# Mutating a nanobody against a DUF1905 protein

The target, a DUF1905 domain-containing protein from an Actinomycetes bacterium: MDFSFSGEIWIFAGGGSWYFITLPHDLADEIQARSAGQTRGFGSIRVQAQIGTTTWSTSLFRDKKSASYILPLKKEVRLSQKLKAGQSVKVKFSLTEL

The starting binder, a nanobody of 116 residues: EVKLVESGGGLVQPGGSLRLSCAASGSISDLLDAGWYRQTPGKQRDLVADIQFWNQTNYGDSVKGRFTISRDNTKNTVYLQMNSLKPEDTAVYYCYGHDLSIRDYWGQGTQVTVSS

Backbone model:
């Protein structure tokens, strides 16, 4: 995995239970620079992510409000690693479409 | 499995308006990102606009201020309101969706032609 960071899990409460982690700004800036001209949509970037022993495919999404990227945590990953909102976790990832 | 079907394309004069609709066979609220691409012959598909499930919208520079994307979860539909149309907007418009499992869904496309 090319990248690593720690982040706090948060919930978006606007119509369902969607769990995210926000990238630190310095890492988000590096990712944006590396992916320039190669993104799908308006800044979504395909990644292979890992928390603990669980790896899965997902995307980073550009979030204008935080000026960063957010990483969604699907239910099966949350159950496998017993993840809860408010928890800080270490995430590893690699870009898969460069 | 989500299937996407576009409608609302057609022939319109410069300065005119069209509204594209994209109906989903599955729940559109399961899509993290939904939107529209367009393609002219011999070119790659260009992203026109998208809307993310937290209601963040993005627009290509050539359409900002003229096009508006929206979604209606009760009708399971994404809309593209296209105003002040120009000949350069002539293309096949494809509905697009992206889910939590990184699956991409594409519609079959609808032709928009802007001509005097």
């Amino acid at each position: 995995m090319d990248f690593s960071f720690s982040g706090e899990i948060w919930i978006f409460a606007g119509g369902g239970s969607w769990y995210f982690i926000t990238l630190p700004h310095d890492l988000a800036d590096e990712i944006q620079a590396r992916s320039a001209g190669q993104t799908r949509g308006f800044g979504s970037i395909r990644v292979q992510a890992q928390i603990g022993t669980t790896t899965w495919s997902t995307s980073l999404f550009r979030d204008k409000k935080s000026a960063s990227y957010i990483l969604p945590l699907k239910k099966e990953v949350r159950l496998s690693q017993k993840l809860k909102a408010g928890q800080s976790v270490k995430v590893k990832f690699s870009l898969t479409e460069l | 499995e989500v299937k996407l079907v576009e409608s609302g394309g057609g022939l319109v004069q410069p300065g005119g308006s069209l509204r594209l609709s994209c109906a989903a066979s599955g729940s559109i609220s399961d899509l993290l990102d939904a939107g529209w691409y367009r393609q002219t012959p011999g070119k790659q598909r260009d992203l026109v606009a998208d809307i993310q499930f937290w209601n963040q919208t993005n627009y290509g520079d050539s359409v900002k201020g003229r096009f508006t994307i929206s979604r209606d979860n009760t009708k399971n539909t994404v809309y593209l309101q296209m105003n002040s149309l120009k000949p350069e907007d002539t293309a096949v418009y494809y509905c697009y969706g992206h889910d939590l499992s990184i699956r991409d869904y594409w519609g079959q496309g609808t032709q928009v032609t802007v001509s005097s």

The target site combines aromatic residues (Phe12, Trp18, Phe20 and Phe61 on strands, Phe42 in a loop) with positive charges such as Arg46, Lys64 and Lys74. Numbering is sequential along each chain and follows no antibody scheme. Every structure and outcome here is a computed prediction, and no binding has been measured.

## 1. What do Q56E and T57W do together?

Result: The design is a poorer predicted binder, so the start remains the running best. In the binder's CDR2 loop, Gln56 hydrogen-bonds to the backbone of target Arg62 and Lys64, and the Thr57 backbone bonds to that same lysine. The mutant cannot be placed reliably on the target, and neither mutation can be singled out.

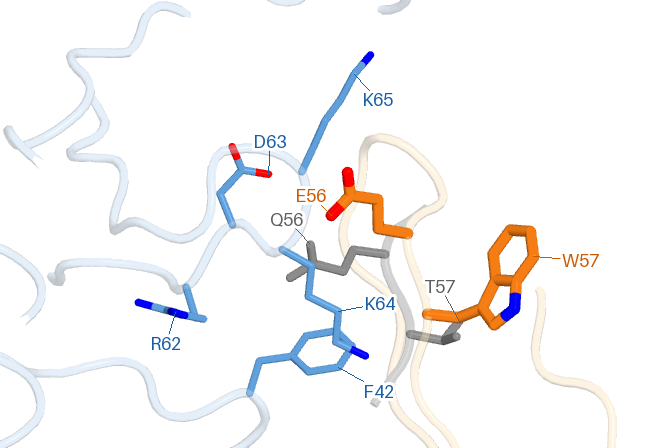
Q56E and T57W near target Arg62, Asp63 and Lys64, with old side chains gray, new ones orange and target residues blue. Each close-up shows one of several predicted models, with close polar atoms joined by dashes; some don't hold up in repeat predictions, and the text doesn't count them.

## 2. How does F53S fare?

Result: Computed binding goes up sharply, and this design becomes the running best. Binder Phe53, in CDR2, lies against target Phe12, Trp18 and Phe20, whereas serine meets only Trp18. However, binder Leu32 now reaches target Phe20 and binder Trp54 hydrogen-bonds to target Asp63, although binder His98 loses its bond to target Ser59. The bulky ring may keep its neighbours from settling against this aromatic patch.

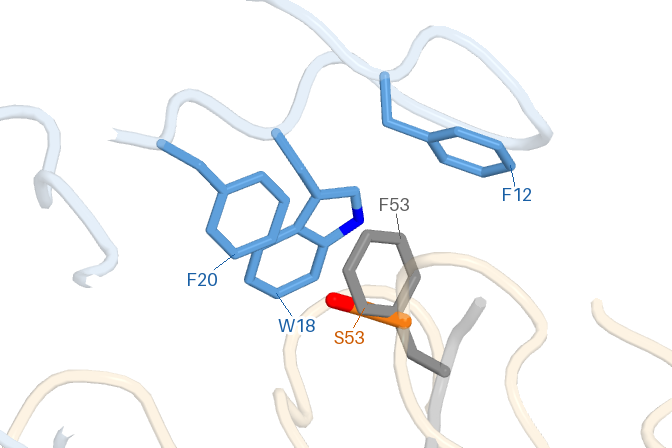
F53S beside target Phe12, Trp18 and Phe20.

## 3. What happens with D33S and N58R?

Result: The pair comes out far behind in the prediction and is dropped. In CDR2, arginine trades Asn58's hydrogen bond to target Lys64 for one to the backbone of target Phe42. Binder Ser33, in CDR1, and Tyr96 also meet Phe42, while framework Leu47 loses target Gly41 and Phe42. This rearrangement may be costly, but either mutation could be responsible.

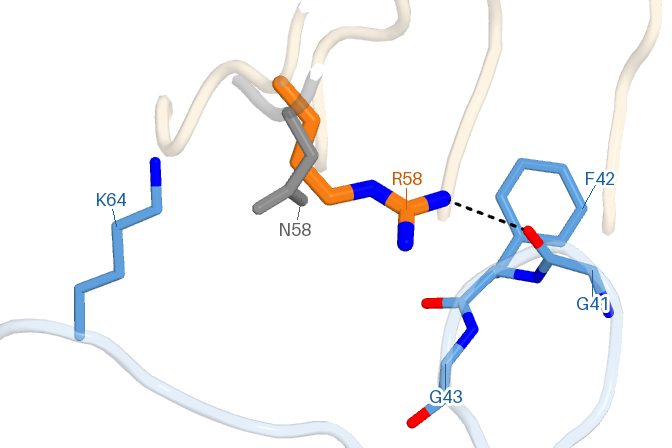
N58R with target Gly41, Phe42, Gly43 and Lys64.

## 4. What is the effect of D33L?

Result: The mutation is predicted to be very harmful and is discarded. Binder Asp33 only grazes target Phe61. Leucine might seem a natural partner for that ring, yet the prediction finds no dependable arrangement of the complex. Its shape may not fit the available space.

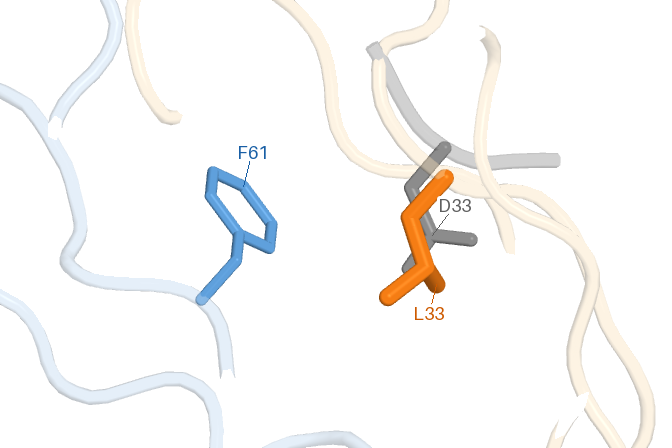
D33L next to target Phe61.

## 5. How does S53R compare?

Result: The modelled interaction gets much weaker, so the binder keeps Ser53. Arginine still rests on target Trp18, and binder Asp104 gains a salt bridge to target Arg40, but binder Leu32 loses target Phe20. As with phenylalanine, a large side chain here seems to crowd the patch.

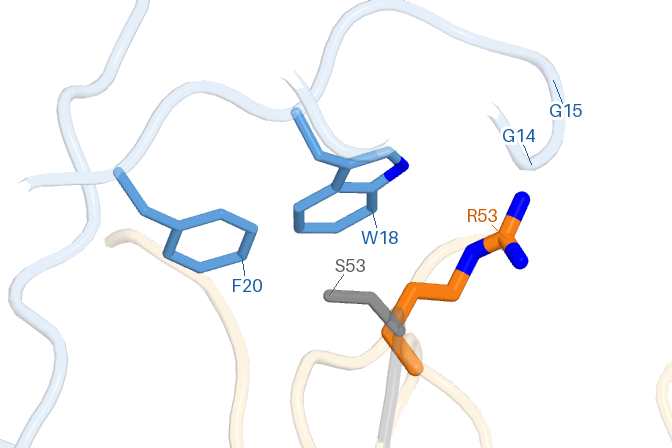
S53R with target Gly14, Gly15, Trp18 and Phe20.

## 6. What comes of S101D with I102L?

Result: This is a better predicted binder, and both CDR3 mutations join the running best. Binder Ser101 hardly reaches target Lys74, while aspartate forms a salt bridge with it. Binder Leu102 covers target Arg46, Ser57 and Thr58, as isoleucine does, and binder Leu32 slips off target Phe20. Either the charge pair or leucine's shape could explain the gain.

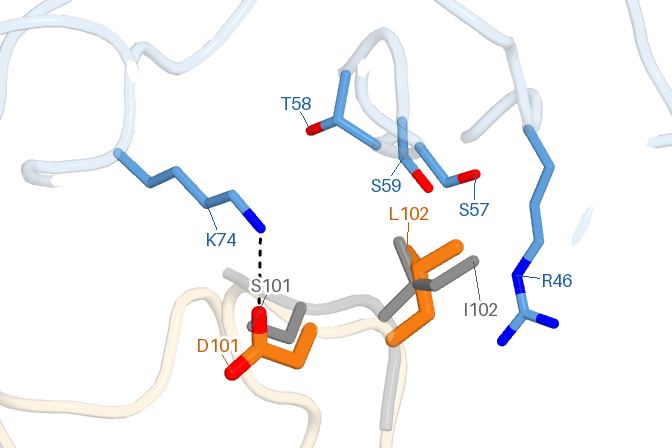
S101D and I102L with target Arg46, Ser57, Thr58 and Lys74.

## 7. What does L31F do?

Result: Computed binding holds level, and the running best keeps Leu31. Both side chains at this CDR1 position merely brush target Trp18. Elsewhere, binder Leu102 gains a backbone hydrogen bond to target Arg46, while binder Trp54 and Leu100 lose their respective links to target Asp63 and Pro72.

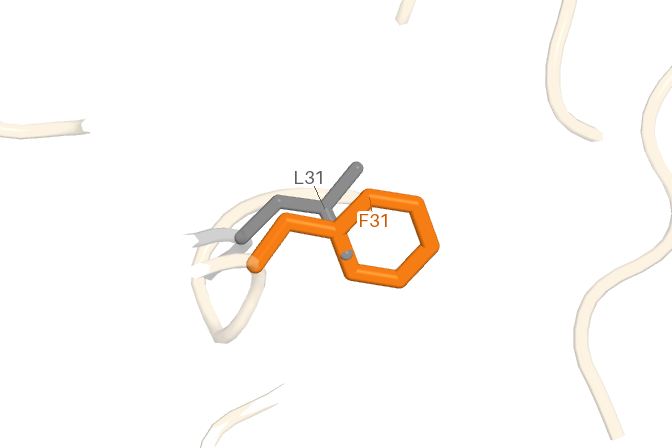
L31F, with no target residue near enough to draw.

## 8. How do N55T and T57S fare?

Result: The design is a much poorer predicted binder, and neither mutation is kept. In the running best, binder Asn55 leans on target Phe12 and the binder's Thr57 backbone bonds to target Lys64. Both CDR2 swaps are chemically mild, but the mutant has no trustworthy placement, so contacts cannot explain the loss.

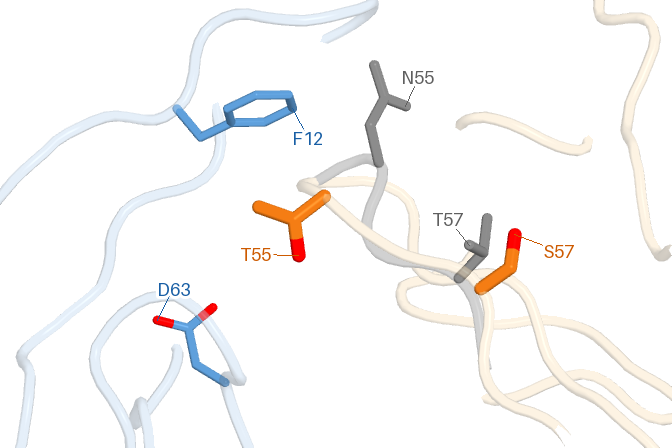
N55T and T57S near target Phe12 and Asp63.

## 9. What happens with S53N?

Result: Computed binding goes down, and serine stays. Binder Asn53 keeps contact with target Trp18 and adds a hydrogen bond to it, but binder Trp54 loses its bond to target Asp63. Serine now leads three larger residues, suggesting that small size matters more here than extra contacts.

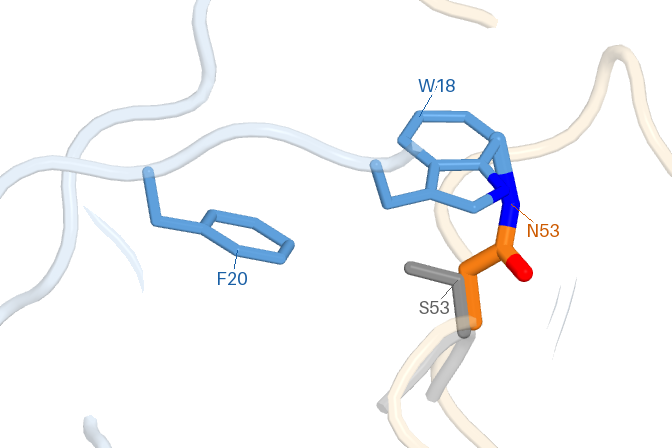
S53N beside target Trp18 and Phe20.

## 10. What is the effect of T57V?

Result: The mutation is predicted to be harmless, though it is not adopted. Binder residue 57 bonds to target Lys64 through its backbone, and valine preserves that bond. Threonine's hydroxyl therefore appears dispensable.

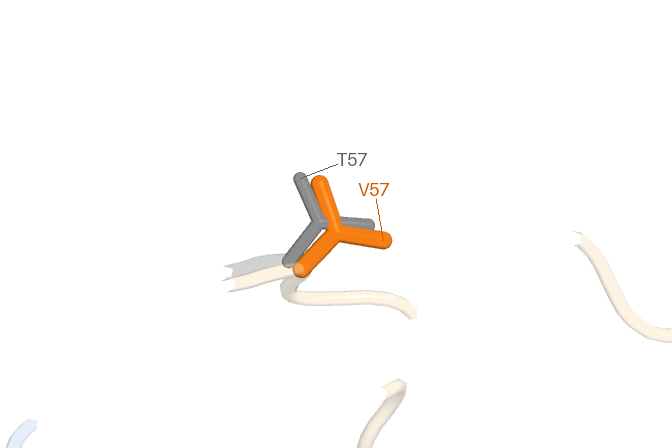
T57V, with no target residue within drawing range.

## 11. How does Y59H compare?

Result: The design roughly ties in the prediction, leaving the running best unchanged. Either ring at this CDR2 position only skims target Phe42. Binder Asp101 comes near the like charge of target Glu76, with no evident net cost.

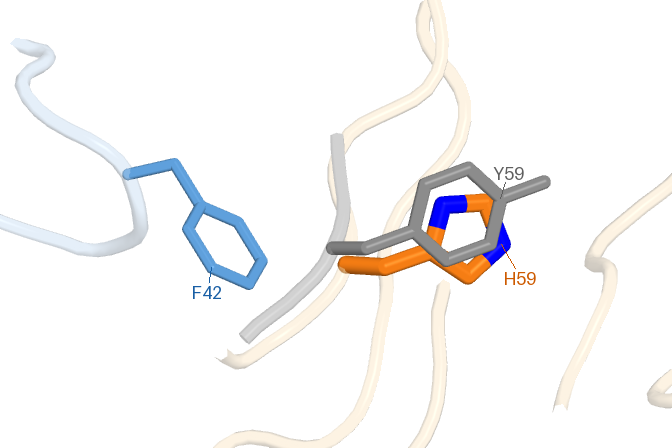
Y59H near target Phe42.

## 12. What does Q56Y do?

Result: Computed binding goes down steeply, so the binder retains Gln56. Tyrosine hydrogen-bonds to target Asp63 but gives up glutamine's bonds to the backbone of target Arg62 and Lys64. Binder Trp54, Asn55 and Thr57 also lose their respective links to target Asp63, Phe12 and Lys64, and contacts gained elsewhere do not compensate. Glutamine's slender side chain and amide probably help hold CDR2 in position.

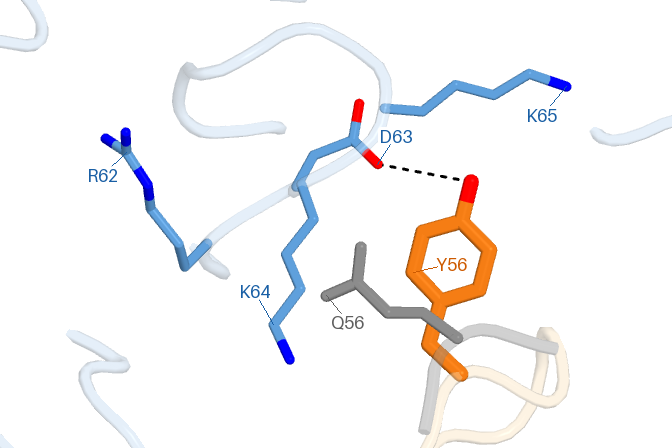
Q56Y with target Arg62, Asp63, Lys64 and Lys65.

## 13. What comes of D33V?

Result: The modelled interaction is about as strong as before, and the running best is unchanged. Binder Val33 rests on target Phe42 and Phe61, where aspartate scarcely meets the latter. Binder Leu32 regains target Phe20, and binder Tyr96 and His98 reach target Phe42, but binder Leu47 and Asn58 lose that ring. The gains and losses may cancel.

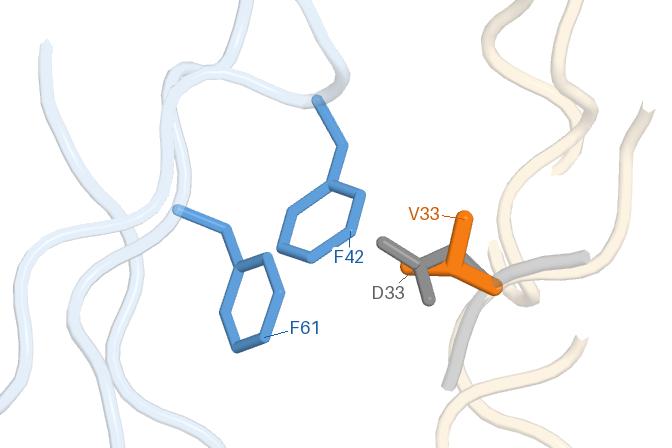
D33V with target Phe42 and Phe61.

## 14. What do L31I and D101S do together?

Result: The pair is neutral in the prediction and is not carried forward. Binder residue 31 stays on the fringe of target Trp18, while binder Ser101 gives up the salt bridge to target Lys74. This hints that the bridge is not essential and that I102L matters in design 6, though L31I could be masking a loss.

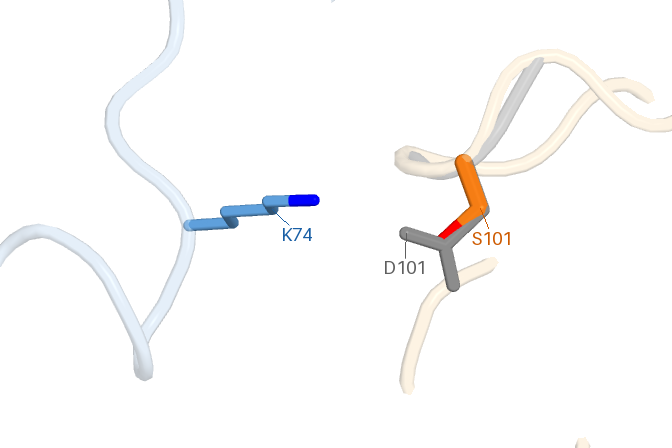
D101S near target Lys74.

## 15. How do Y59N and D104L fare?

Result: The design comes out behind in the prediction and is set aside. Binder residue 59 remains marginal to target Phe42. In CDR3, Asp104 sits just within reach of target Arg40 and Arg46, whereas leucine makes no consistent contact. Removing a negative charge near those arginines may hurt, but its effect is not separated from Y59N.

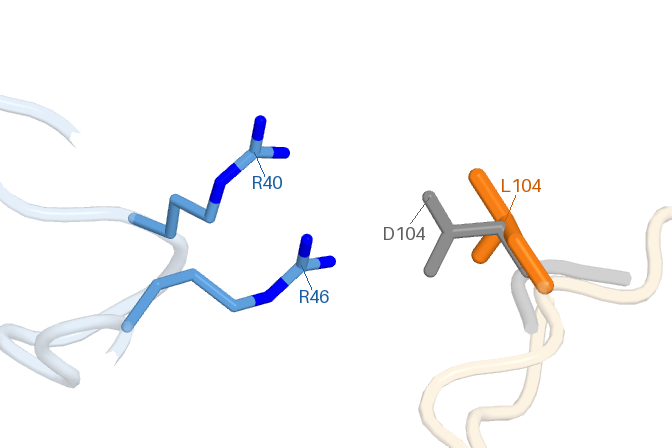
D104L near target Arg40 and Arg46.

## 16. What happens with L100E?

Result: The modelled interaction gets stronger, and Glu100 enters the running best. In CDR3, Leu100 touches target Trp18, Pro72 and Lys74; glutamate keeps Trp18 and Lys74. Its negative charge plausibly suits this lysine-bearing edge of the site, although no salt bridge appears.

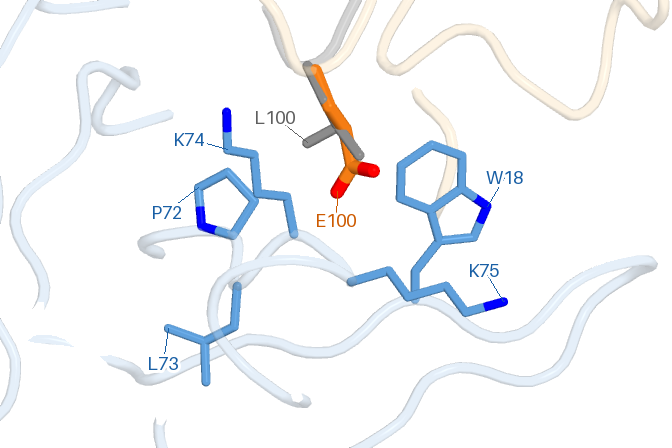
L100E with target Trp18, Pro72, Lys74 and Lys75.

## 17. What does D33V do in this background?

Result: This time the mutation is predicted to be helpful, and it is kept. Binder Val33 turns aspartate's glancing contact with target Phe61 into close packing, and binder Leu32 regains target Phe20. Unlike in design 13, binder Leu47 and Asn58 keep target Phe42. Compact valine apparently fits where leucine does not, though the contacts do not show how binder Glu100 changes its effect.

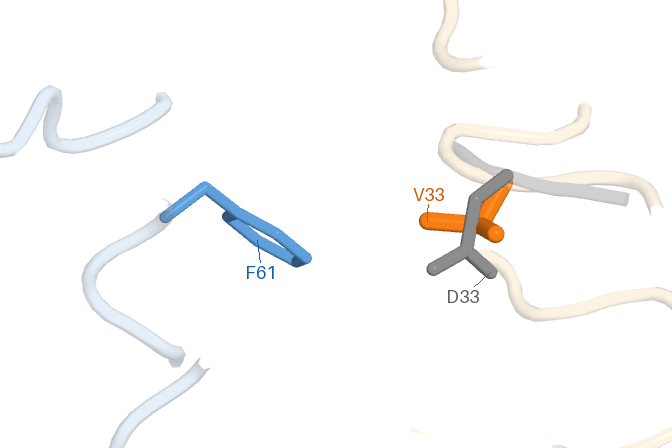
D33V beside target Phe61.

## 18. What is the effect of D30S?

Result: Computed binding is essentially unchanged, so the running best keeps Asp30. Both residues at this CDR1 position make only faint contact with target Trp18, which probably leaves little to gain or lose.

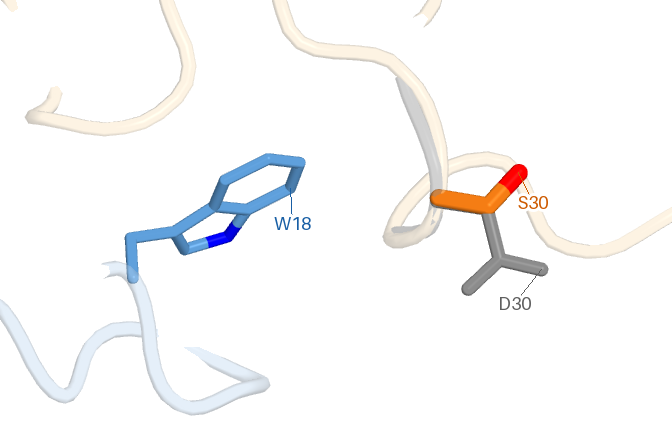
D30S near target Trp18.

## The best design and what the target favors

Design 17 is the overall best, carrying D33V, F53S, L100E, S101D and I102L. It is a far better predicted binder than the start, with a confidently modelled interface.

Its sequence: EVKLVESGGGLVQPGGSLRLSCAASGSISDLLVAGWYRQTPGKQRDLVADIQSWNQTNYGDSVKGRFTISRDNTKNTVYLQMNSLKPEDTAVYYCYGHDEDLRDYWGQGTQVTVSS

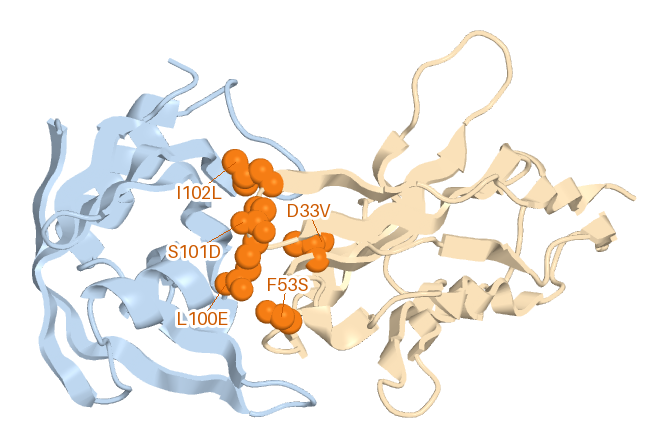
The final complex, with the target pale blue, the binder pale orange and side chains that differ from the start as orange spheres.

The predictions favor a hydrophobic centre, with binder Leu32 and Trp54 covering the target's aromatic strands and, in the final background, Val33 against target Phe61. Beside them, binder position 53 does best with a small serine. Binder Gln56 supplies an amide for the target backbone, while binder Leu47, Asp50 and Asn58 meet target Phe42. In CDR3, the favored combination places acidic Glu100 and Asp101 near target Lys74 and Leu102 against target Arg46, with the clearest evidence for Glu100.

The substitutions tried at binder positions 30 and 31 appear to change little, as do T57V and Y59H. The predictions argue against larger residues at binder position 53, leucine at 33 and tyrosine at 56, and against the pairs Q56E/T57W, N55T/T57S, D33S/N58R and Y59N/D104L.